Redesigning the sheet face of a minibinder against a ricin B-type lectin domain from Boletales

The binder covers a patch of the target that is largely greasy but edged with polar groups. Leucines, an isoleucine, a methionine and prolines offer hydrophobic contact, while threonine, glutamine and asparagine side chains, together with exposed stretches of backbone, offer hydrogen bonds. The target is a ricin B lectin domain-containing protein from Boletales, and the binder is a minibinder with a helix followed by a four-stranded sheet. Structures and outcomes alike are computed estimates of interface quality, with no experiment behind them.

Target sequence: MALLSNGQYRIFNAQFTTQDADLLLGSPTAAIAGVTDNSDSFNMVWNLTNIASQVNQFTLTNAAPTAQGAYASIDQTIIGAGVHGSSNAAIWTLLPAAQSGQYQIMAPSAVATVPSGLVWSLASGEGTQITLASIALNDLSQVWTFQPQSGNVARGLDELD

Starting binder sequence: MYTIEEVIEIAKEAIREEFAENIEVVLSVSDKDGNFMFIYRDKDTGKLYFYRLTNGESLVLEI

The predicted pose of the binder on its target:
């Protein structure tokens, strides 16, 4: 059973807790970076789609109209590689971190049955591109939470007095 | 205190008792506080699993 359902999420960093994953300028091929959350921005909203034949593997597409359905992707699974928008999907693997609702996001490997051991990592600083780093147990900069975008936000907007 | 190698061996033994007898550890990480994770392959099915022991709590799931 998948750890997260299909749907829209903002993906917050557990160390830099005001920042979530943002496709810069909503541009289809731009860097994906840690940016201070803005509830009005779709550049930081991601459609999570689970892969039906593979447990806890998923794709992310950006919800901004300007992103034209760009995937969160990587060119090569190597340390320091930047996560960016692309028309080519990357299939990410979700790994539970130490606390309930916390996850690490592992990159695909060239050999499908060999885990890469490289995960999303965020350095300090507004607008810093998310890069791959060797998985570590106690590094909150590699830990992410997925805040659902749907439902409650839509109802809040409908509660106009 | 346990070395990193000792923690890995303890984890491998715990996995055999709980889930599968015939495993191959393909990735492992531990720290000095006794926390660790590993990814293993069940050699009989070829499936990959994630195991994590953090703050005395364990979790296993297929990936």
């Amino acid at each position: 059973m998948a750890l997260l359902s299909n749907g829209q999420y903002r993906i917050f960093n557990a160390q830099f807790t005001t920042q979530d994953a943002d496709l810069l300028l909503g541009s289809p091929t731009a860097a994906i970076a840690g940016v201070t959350d803005n509830s009005d921005s779709f550049n930081m909203v991601w459609n999570l789609t689970n892969i039906a034949s593979q447990v806890n593997q998923f794709t992310l597409t950006n919800a901004a109209p300007t992103a034209q359905g760009a995937y969160a992707s990587i060119d090569q699974t190597i340390i320091g590689a930047g996560v960016h928008g692309s028309s080519n999907a990357a299939i990410w693997t979700l790994l539970p971190a130490a606390q309930s609702g916390q996850y690490q996001i592992m990159a695909p490997s060239a050999v499908a049955t060999v885990p890469s051991g490289l995960v999303w990592s965020l350095a300090s600083g507004e607008g810093t591109q998310i890069t791959l780093a060797s998985i570590a147990l106690n590094d909150l900069s590699q830990v992410w939470t997925f805040q659902p975008q749907s439902g409650n936000v839509a109802r809040g907007l409908d509660e106009l007095d | 205190m346990y070395t990193i190698e000792e923690v890995i061996e303890i984890a491998k033994e715990a996995i055999r008792e709980e889930f599968a007898e015939n495993i191959e550890v393909v990735l492992s990480v531990s720290d000095k506080d006794g926390n660790f994770m590993f990814i293993y392959r069940d050699k009989d099915t070829g499936k990959l699993y994630f195991y994590r022991l953090t703050n005395g709590e364990s979790l296993v799931l297929e990936i």

In the starting design, the binder's Phe50 and Ile63 meet target Leu95, with Phe50 also on Pro96 and Ile63 on Thr93. Binder Leu59 and Leu61 rest on Pro96. Binder Val29 and Met37 lie against target Leu137, and Ile39 lies against Met106 and Pro115. Among the polar residues, binder Asp31 bonds to target Asn138, while the side chains of Arg41 and Arg52 bond to the target backbone at Thr113 and Leu137. Each design below is compared with the running best, which at the outset is this starting design.

The edits valine 29 to glutamine, on strand 1, and phenylalanine 50 to leucine, on strand 3, are made together. Binding after these edits is predicted to be weaker, and the running best is unchanged. Gln29 still touches target Leu137, and Leu50 still covers Leu95 and Pro96. Binder Arg52 trades its bond to the Leu137 backbone for bonds to the Pro96 backbone and Gln104, and Ile63 loses Thr93. A polar glutamine against a leucine is one plausible cost, though the two edits are not separated.

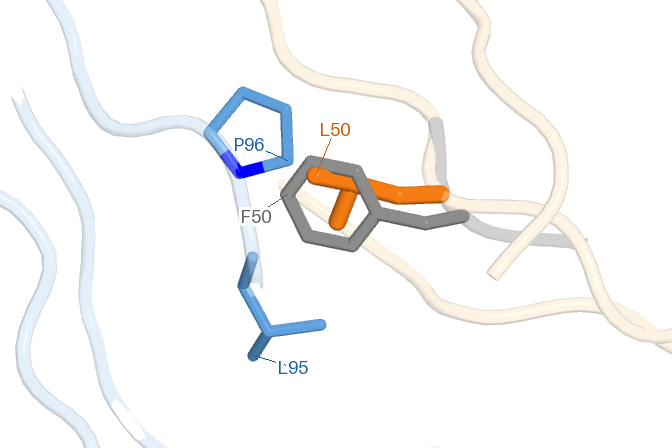
Close-up of phenylalanine 50 to leucine, with the old side chain in gray, the new one in orange and target residues Leu95 and Pro96 in blue. Only one of the repeated predictions is pictured each time, with dashes for its possible hydrogen bonds; the text goes by what most predictions agree on, which may be fewer bonds.

The next design combines valine 26 to arginine, isoleucine 39 to phenylalanine, leucine 59 to isoleucine and isoleucine 63 to arginine. From what the model says, this set likely diminishes binding by a large margin, and it is set aside. In the running best, Val26 sits on target Pro115, Ile39 on Met106 and Pro115, Leu59 on Pro96, and Ile63 on Thr93 and Leu95. The edited binder has no reliable predicted placement, so its new contacts cannot be read. The two arginines probably bring charge to spots where the target offers mostly hydrophobic surface.

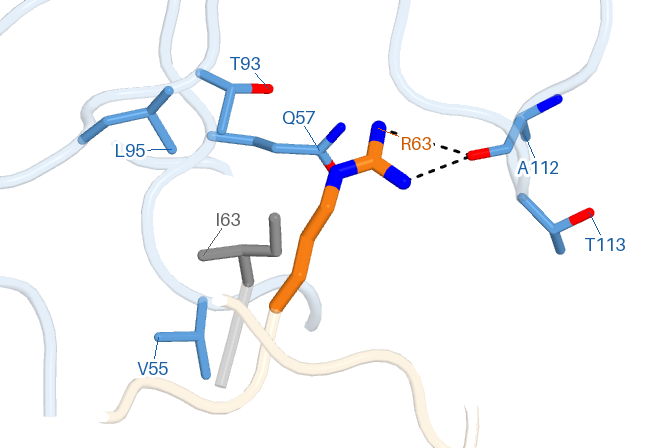
Close-up of isoleucine 63 to arginine, with target residues Val55, Gln57, Thr93, Leu95, Ala112 and Thr113.

Isoleucine 8 to lysine, on the helix, is paired with leucine 59 to isoleucine, on strand 4. This pair probably improves binding, according to the prediction, and becomes the running best. Residue 8 has no steady contact with the target before or after. Ile59 keeps the hold on target Pro96 that Leu59 had, one hydrophobic side chain replacing another of the same size. The contacts do not explain the gain.

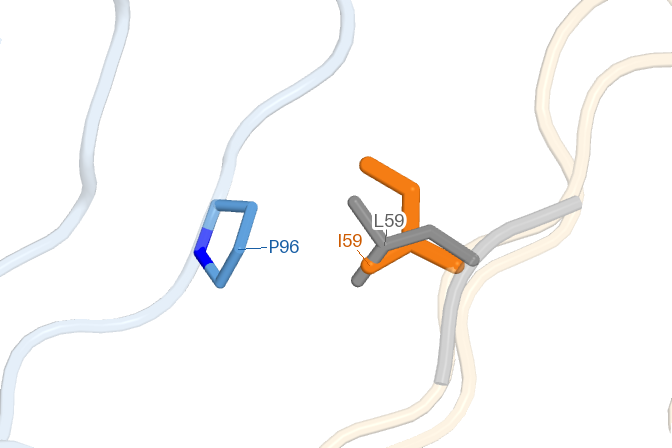
Close-up of leucine 59 to isoleucine, with target residue Pro96.

The following design carries phenylalanine 50 to tryptophan and isoleucine 63 to valine. Predicted binding after these edits is far weaker, and the running best stands. Phe50 had covered target Leu95 and Pro96, and Ile63 had touched Thr93 and Leu95; the model cannot settle where the edited binder sits. Tryptophan keeps the aromatic character of phenylalanine, so its greater size may be what fits poorly, but the valine could also contribute.

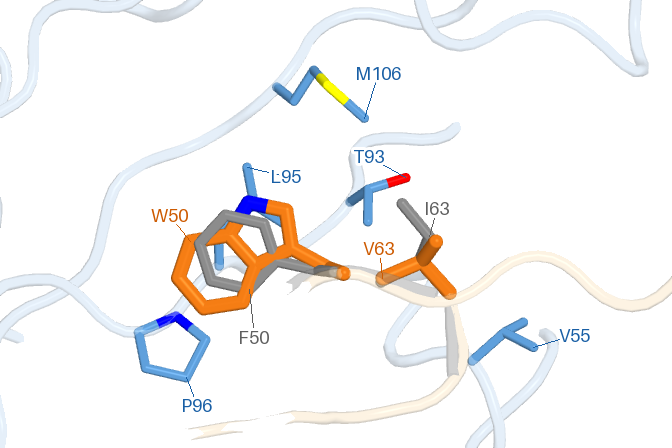
Close-up of isoleucine 63 to valine and phenylalanine 50 to tryptophan, with target residues Val55, Thr93, Leu95, Pro96 and Met106.

Four edits come together here: valine 26 to serine, leucine 27 to glycine, phenylalanine 36 to isoleucine and isoleucine 63 to valine. From what the model says, they likely diminish binding strongly, and none is kept. Val26 had rested on target Pro115 and Ile63 on Thr93 and Leu95, while Leu27 only grazed Gly117 and Ile135, and Phe36 only grazed Leu137. No dependable pose shows what replaces these contacts. Every edit makes the side chain smaller, which probably leaves less hydrophobic surface to share.

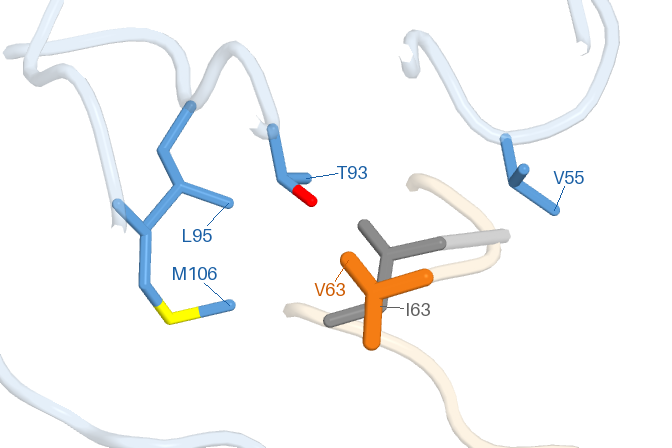
Close-up of isoleucine 63 to valine, with target residues Val55, Thr93, Leu95 and Met106.

Another design joins valine 29 to proline, methionine 37 to isoleucine, arginine 41 to lysine and phenylalanine 50 to leucine. The set probably impairs binding, and the predicted loss is large, so the running best remains. Val29 and Met37 had covered target Leu137, with Met37 also on Ile135; Arg41 had bonded to the Thr113 backbone, and Phe50 had lain on Leu95 and Pro96. The new pose is too uncertain to compare. Leucine is smaller than phenylalanine and has no ring, so it may fill the space at position 50 less well, but any of the four could matter.

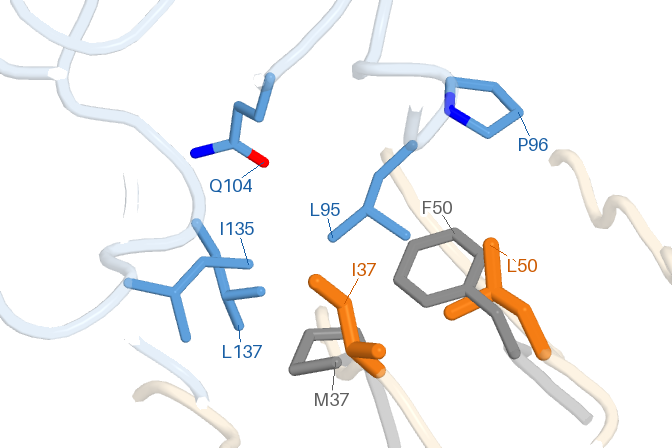
Close-up of methionine 37 to isoleucine and phenylalanine 50 to leucine, with target residues Leu95, Pro96, Gln104, Ile135 and Leu137.

Serine 30 to proline, aspartate 31 to serine, phenylalanine 50 to tryptophan and arginine 52 to tyrosine make up the next design. Predicted binding after these edits is far weaker, and they are dropped. Ser30 had only brushed target Leu137. Asp31 had touched Leu137 and bonded to Asn138, Phe50 had covered Leu95 and Pro96, and Arg52 had rested on Ala97. The model does not commit to a placement for the replacements. The edits remove charge at both 31 and 52, a likely handicap at the polar edge of the site.

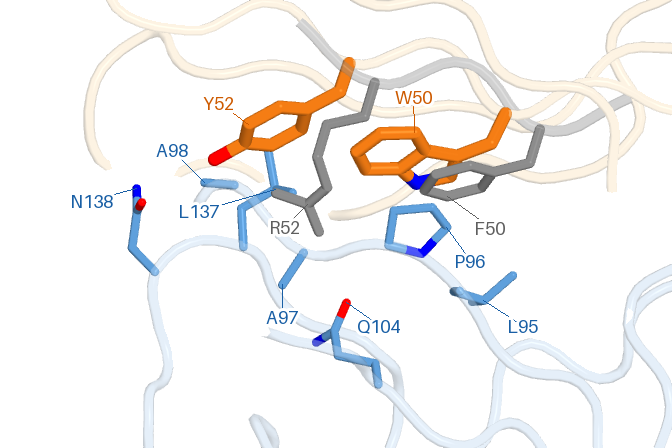
Close-up of arginine 52 to tyrosine and phenylalanine 50 to tryptophan, with target residues Leu95, Pro96, Ala97, Ala98, Gln104, Leu137 and Asn138.

Valine 29 to isoleucine, aspartate 31 to glutamate, arginine 52 to valine and glutamate 62 to arginine are tried as a group. From what the model says, the group likely diminishes binding by a wide margin, and the running best holds. Val29 had covered target Leu137, Asp31 had touched Leu137 and bonded to Asn138, Arg52 had rested on Ala97, and Glu62 had lain on Val55. The modelled position of the new binder is unreliable. Valine at 52 cannot offer the charge or hydrogen bonding of arginine, which may be part of the loss.

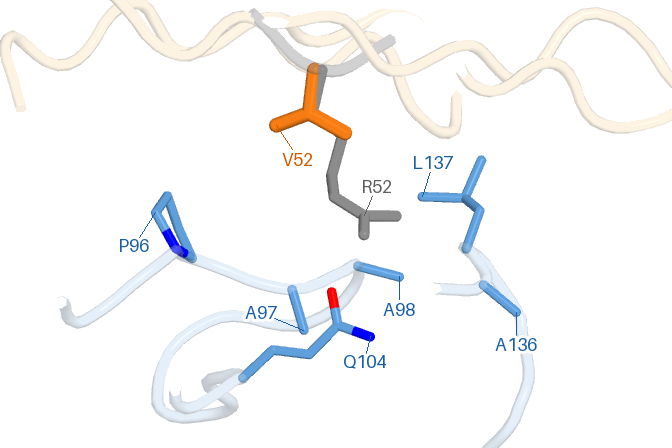
Close-up of arginine 52 to valine, with target residues Pro96, Ala97, Ala98, Gln104, Ala136 and Leu137.

This design has leucine 27 to glycine, phenylalanine 36 to proline, arginine 41 to glycine and isoleucine 63 to threonine. The combination probably impairs binding, again by a large predicted amount, and is not carried forward. Leu27 and Phe36 had made only marginal contacts, but Arg41 had bonded to the target's Thr113 backbone, and Ile63 had touched Thr93 and Leu95. How the edited binder would sit is unclear. Glycine has no side chain with which to replace the arginine's bond, a plausible contributor.

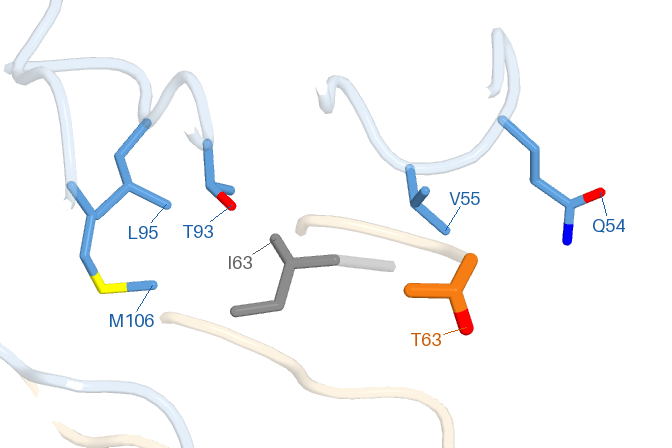
Close-up of isoleucine 63 to threonine, the variant laid onto the earlier design's pose, with target residues Gln54, Val55, Thr93, Leu95 and Met106.

Serine 30 to glycine, methionine 37 to leucine, threonine 54 to serine and leucine 61 to valine are introduced together. Binding after these edits is predicted to be stronger, and all four enter the running best. Leu37 keeps target Ile135 and Leu137, Ser54 keeps Ala98, and Gly30 still grazes Leu137. Val61 keeps Pro96 and adds Leu3, while the backbone of Glu62 gains a hydrogen bond to Asn56. The edits probably succeed by preserving hydrophobic character at 37 and 61, but no single one can be credited.

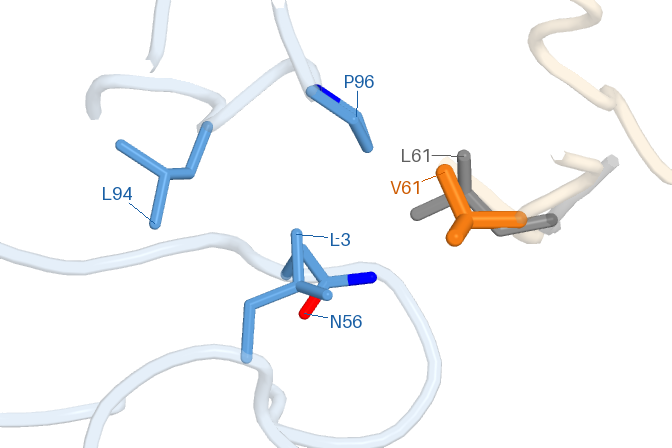
Close-up of leucine 61 to valine, with target residues Leu3, Asn56, Leu94 and Pro96.

Two edits follow on that design: leucine 37 to tyrosine and valine 61 to lysine. From what the model says, they likely diminish binding greatly, and the running best is retained. Leu37 had covered target Ile135 and Leu137, and Val61 had covered Leu3 and Pro96. The prediction gives no trustworthy pose for the pair. Lysine puts a charge where valine met only hydrophobic side chains, and tyrosine adds bulk and a polar group; either may be to blame.

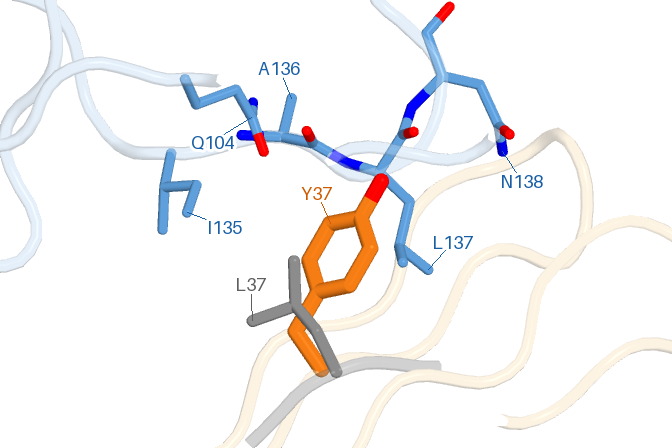
Close-up of leucine 37 to tyrosine, the variant laid onto the earlier design's pose, with target residues Gln104, Ile135, Ala136, Leu137 and Asn138.

Leucine 27 to tyrosine, leucine 37 to glutamine, arginine 52 to phenylalanine and serine 54 to methionine are combined next. The set probably impairs binding, with a large predicted drop, and is rejected. Here the contacts are readable. Tyr27 covers target Gly117 and Ile135 more fully, and Met54 stays on Ala98. Gln37 bonds to Gln104 and keeps Leu137 but gives up Ile135. Phe52 spreads over Ala97, Ala98 and Leu137, yet loses arginine's bonds to Gln104 and the Leu137 backbone. Binder Asp31 and Glu62 also lose bonds, to Asn138 and Gln54. The added hydrophobic contact apparently does not repay the lost polar ones.

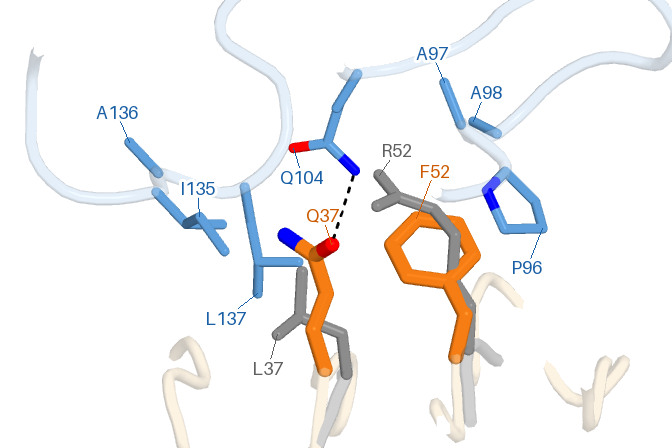
Close-up of arginine 52 to phenylalanine and leucine 37 to glutamine, with target residues Pro96, Ala97, Ala98, Gln104, Ile135, Ala136 and Leu137.

Valine 26 to isoleucine, leucine 27 to asparagine, arginine 41 to valine and isoleucine 63 to valine form another set. Predicted binding after these edits is far weaker, and the running best does not move. Ile26 stays on target Pro115 and Val63 on Thr93, while Asn27 makes only faint contact with Pro115 and Gly117. Arg41 had bonded to the Thr113 backbone; Val41 touches nothing steadily. Glu62 loses its bond to Gln54. A valine side chain cannot hydrogen bond, so the change at 41 is a likely, though unisolated, part of the loss.

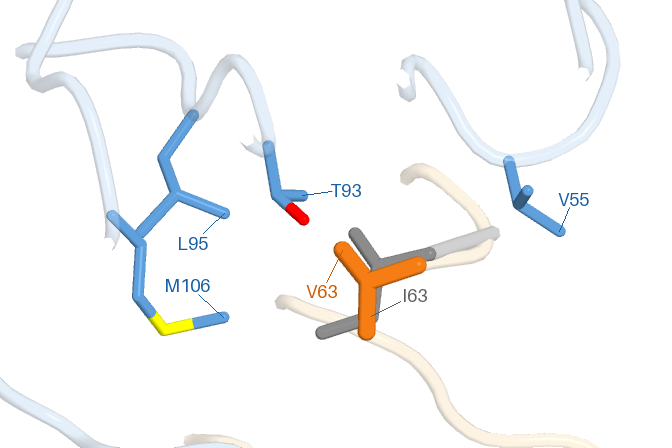
Close-up of isoleucine 63 to valine, with target residues Val55, Thr93, Leu95 and Met106.

Valine 25 to proline and leucine 48 to lysine are made as a pair. From what the model says, the pair likely enhances binding by a large margin, and it becomes the running best. Residue 25 has no steady target contact in either version. Leu48 had lain on target Thr113 and Pro115; Lys48 keeps Thr113 and adds a side-chain bond to the Ala112 backbone. Binder Leu27 now covers Pro115, and Arg41 rests on Thr113 instead of bonding to its backbone, while Glu62 loses its bond to Gln54. A polar, charged side chain probably suits this exposed backbone, but the proline's share is unknown.

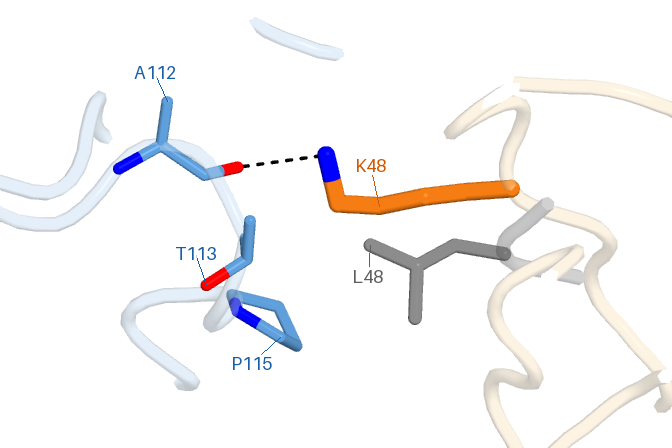
Close-up of leucine 48 to lysine, with target residues Ala112, Thr113 and Pro115.

Isoleucine 39 to phenylalanine and serine 54 to asparagine come next. The pair probably impairs binding, by a large predicted amount, and neither edit is kept. Phe39 holds target Met106 and Pro115 and even adds Leu95, and Asn54 stays on Ala98. The only listed loss is Leu27's contact with Pro115. These contacts do not account for so large a drop; the greater size of both new side chains may strain the fit.

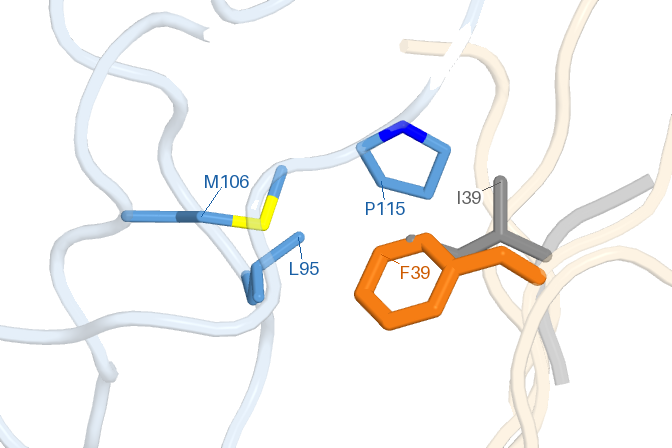
Close-up of isoleucine 39 to phenylalanine, with target residues Leu95, Met106 and Pro115.

Asparagine 35 to aspartate, leucine 37 to methionine, lysine 48 to methionine and glutamate 62 to lysine are tested together. Predicted binding after these edits is about the same, and the running best is left as it is. Asp35 adds a bond to target Asn138, and Met37 keeps Leu137. Met48 keeps Thr113 but loses the bond to the Ala112 backbone, while Arg41 regains its bond to the Thr113 backbone. Lys62 keeps Val55 and its own backbone's bond to Asn56. Gains and losses in polar contact may roughly cancel.

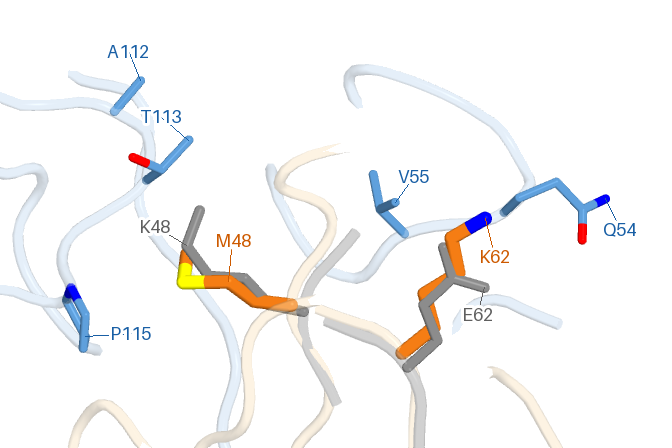
Close-up of lysine 48 to methionine and glutamate 62 to lysine, with target residues Gln54, Val55, Ala112, Thr113 and Pro115.

The overall best is therefore the design that pairs proline 25 with lysine 48, on top of the edits carried forward earlier. It is predicted to bind far more strongly than the starting design, with a confident modelled interface.

Best binder sequence: MYTIEEVKEIAKEAIREEFAENIEPVLSVGDKDGNFLFIYRDKDTGKKYFYRLSNGESIVVEI

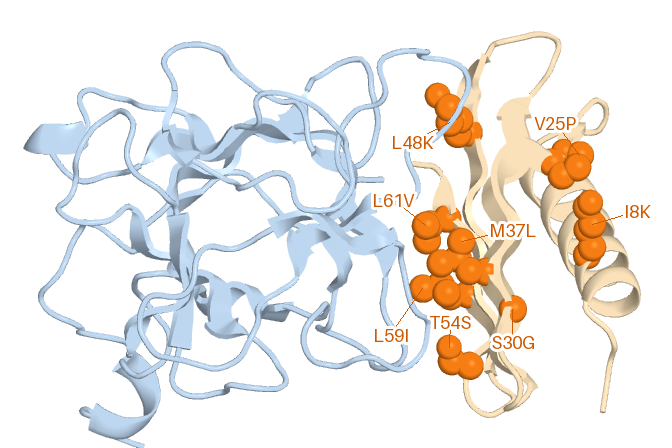
The whole final complex, with the target in pale blue, the binder in pale orange and the side chains that differ from the start shown as orange spheres.

Taken together, the predictions favor a binder that meets this target's greasy center with closely fitted hydrophobic side chains and its edges with polar ones. Phenylalanine at binder 50 suits target Leu95 and Pro96; leucine and tryptophan there appear only in weaker designs. Isoleucine at 63, beside Thr93 and Leu95, and at 39, beside Met106 and Pro115, is likewise best left alone. Position 37, facing Leu137, accepts leucine or methionine, while isoleucine, tyrosine and glutamine occur only in sets that lose heavily. Position 61, on Pro96, accepts leucine or valine, and lysine there is a risk.

Arginine is favored at 52, where it reaches target backbone and Gln104, and at 41, beside Thr113. Every replacement tried at either position belongs to a much weaker design. Aspartate at 31, near Asn138, follows the same pattern. Lysine at 48 arrives with the largest gain, yet methionine later costs nothing overall in a mixed set, so its bond is helpful at most, not clearly essential. A small residue, serine or threonine, suits 54, beside Ala98. The main things to avoid are charge against the leucines and prolines, oversized side chains in the packed center, and loss of the arginines. Since nearly all these edits were tested in groups, each lesson is a lead to test singly, not a settled rule.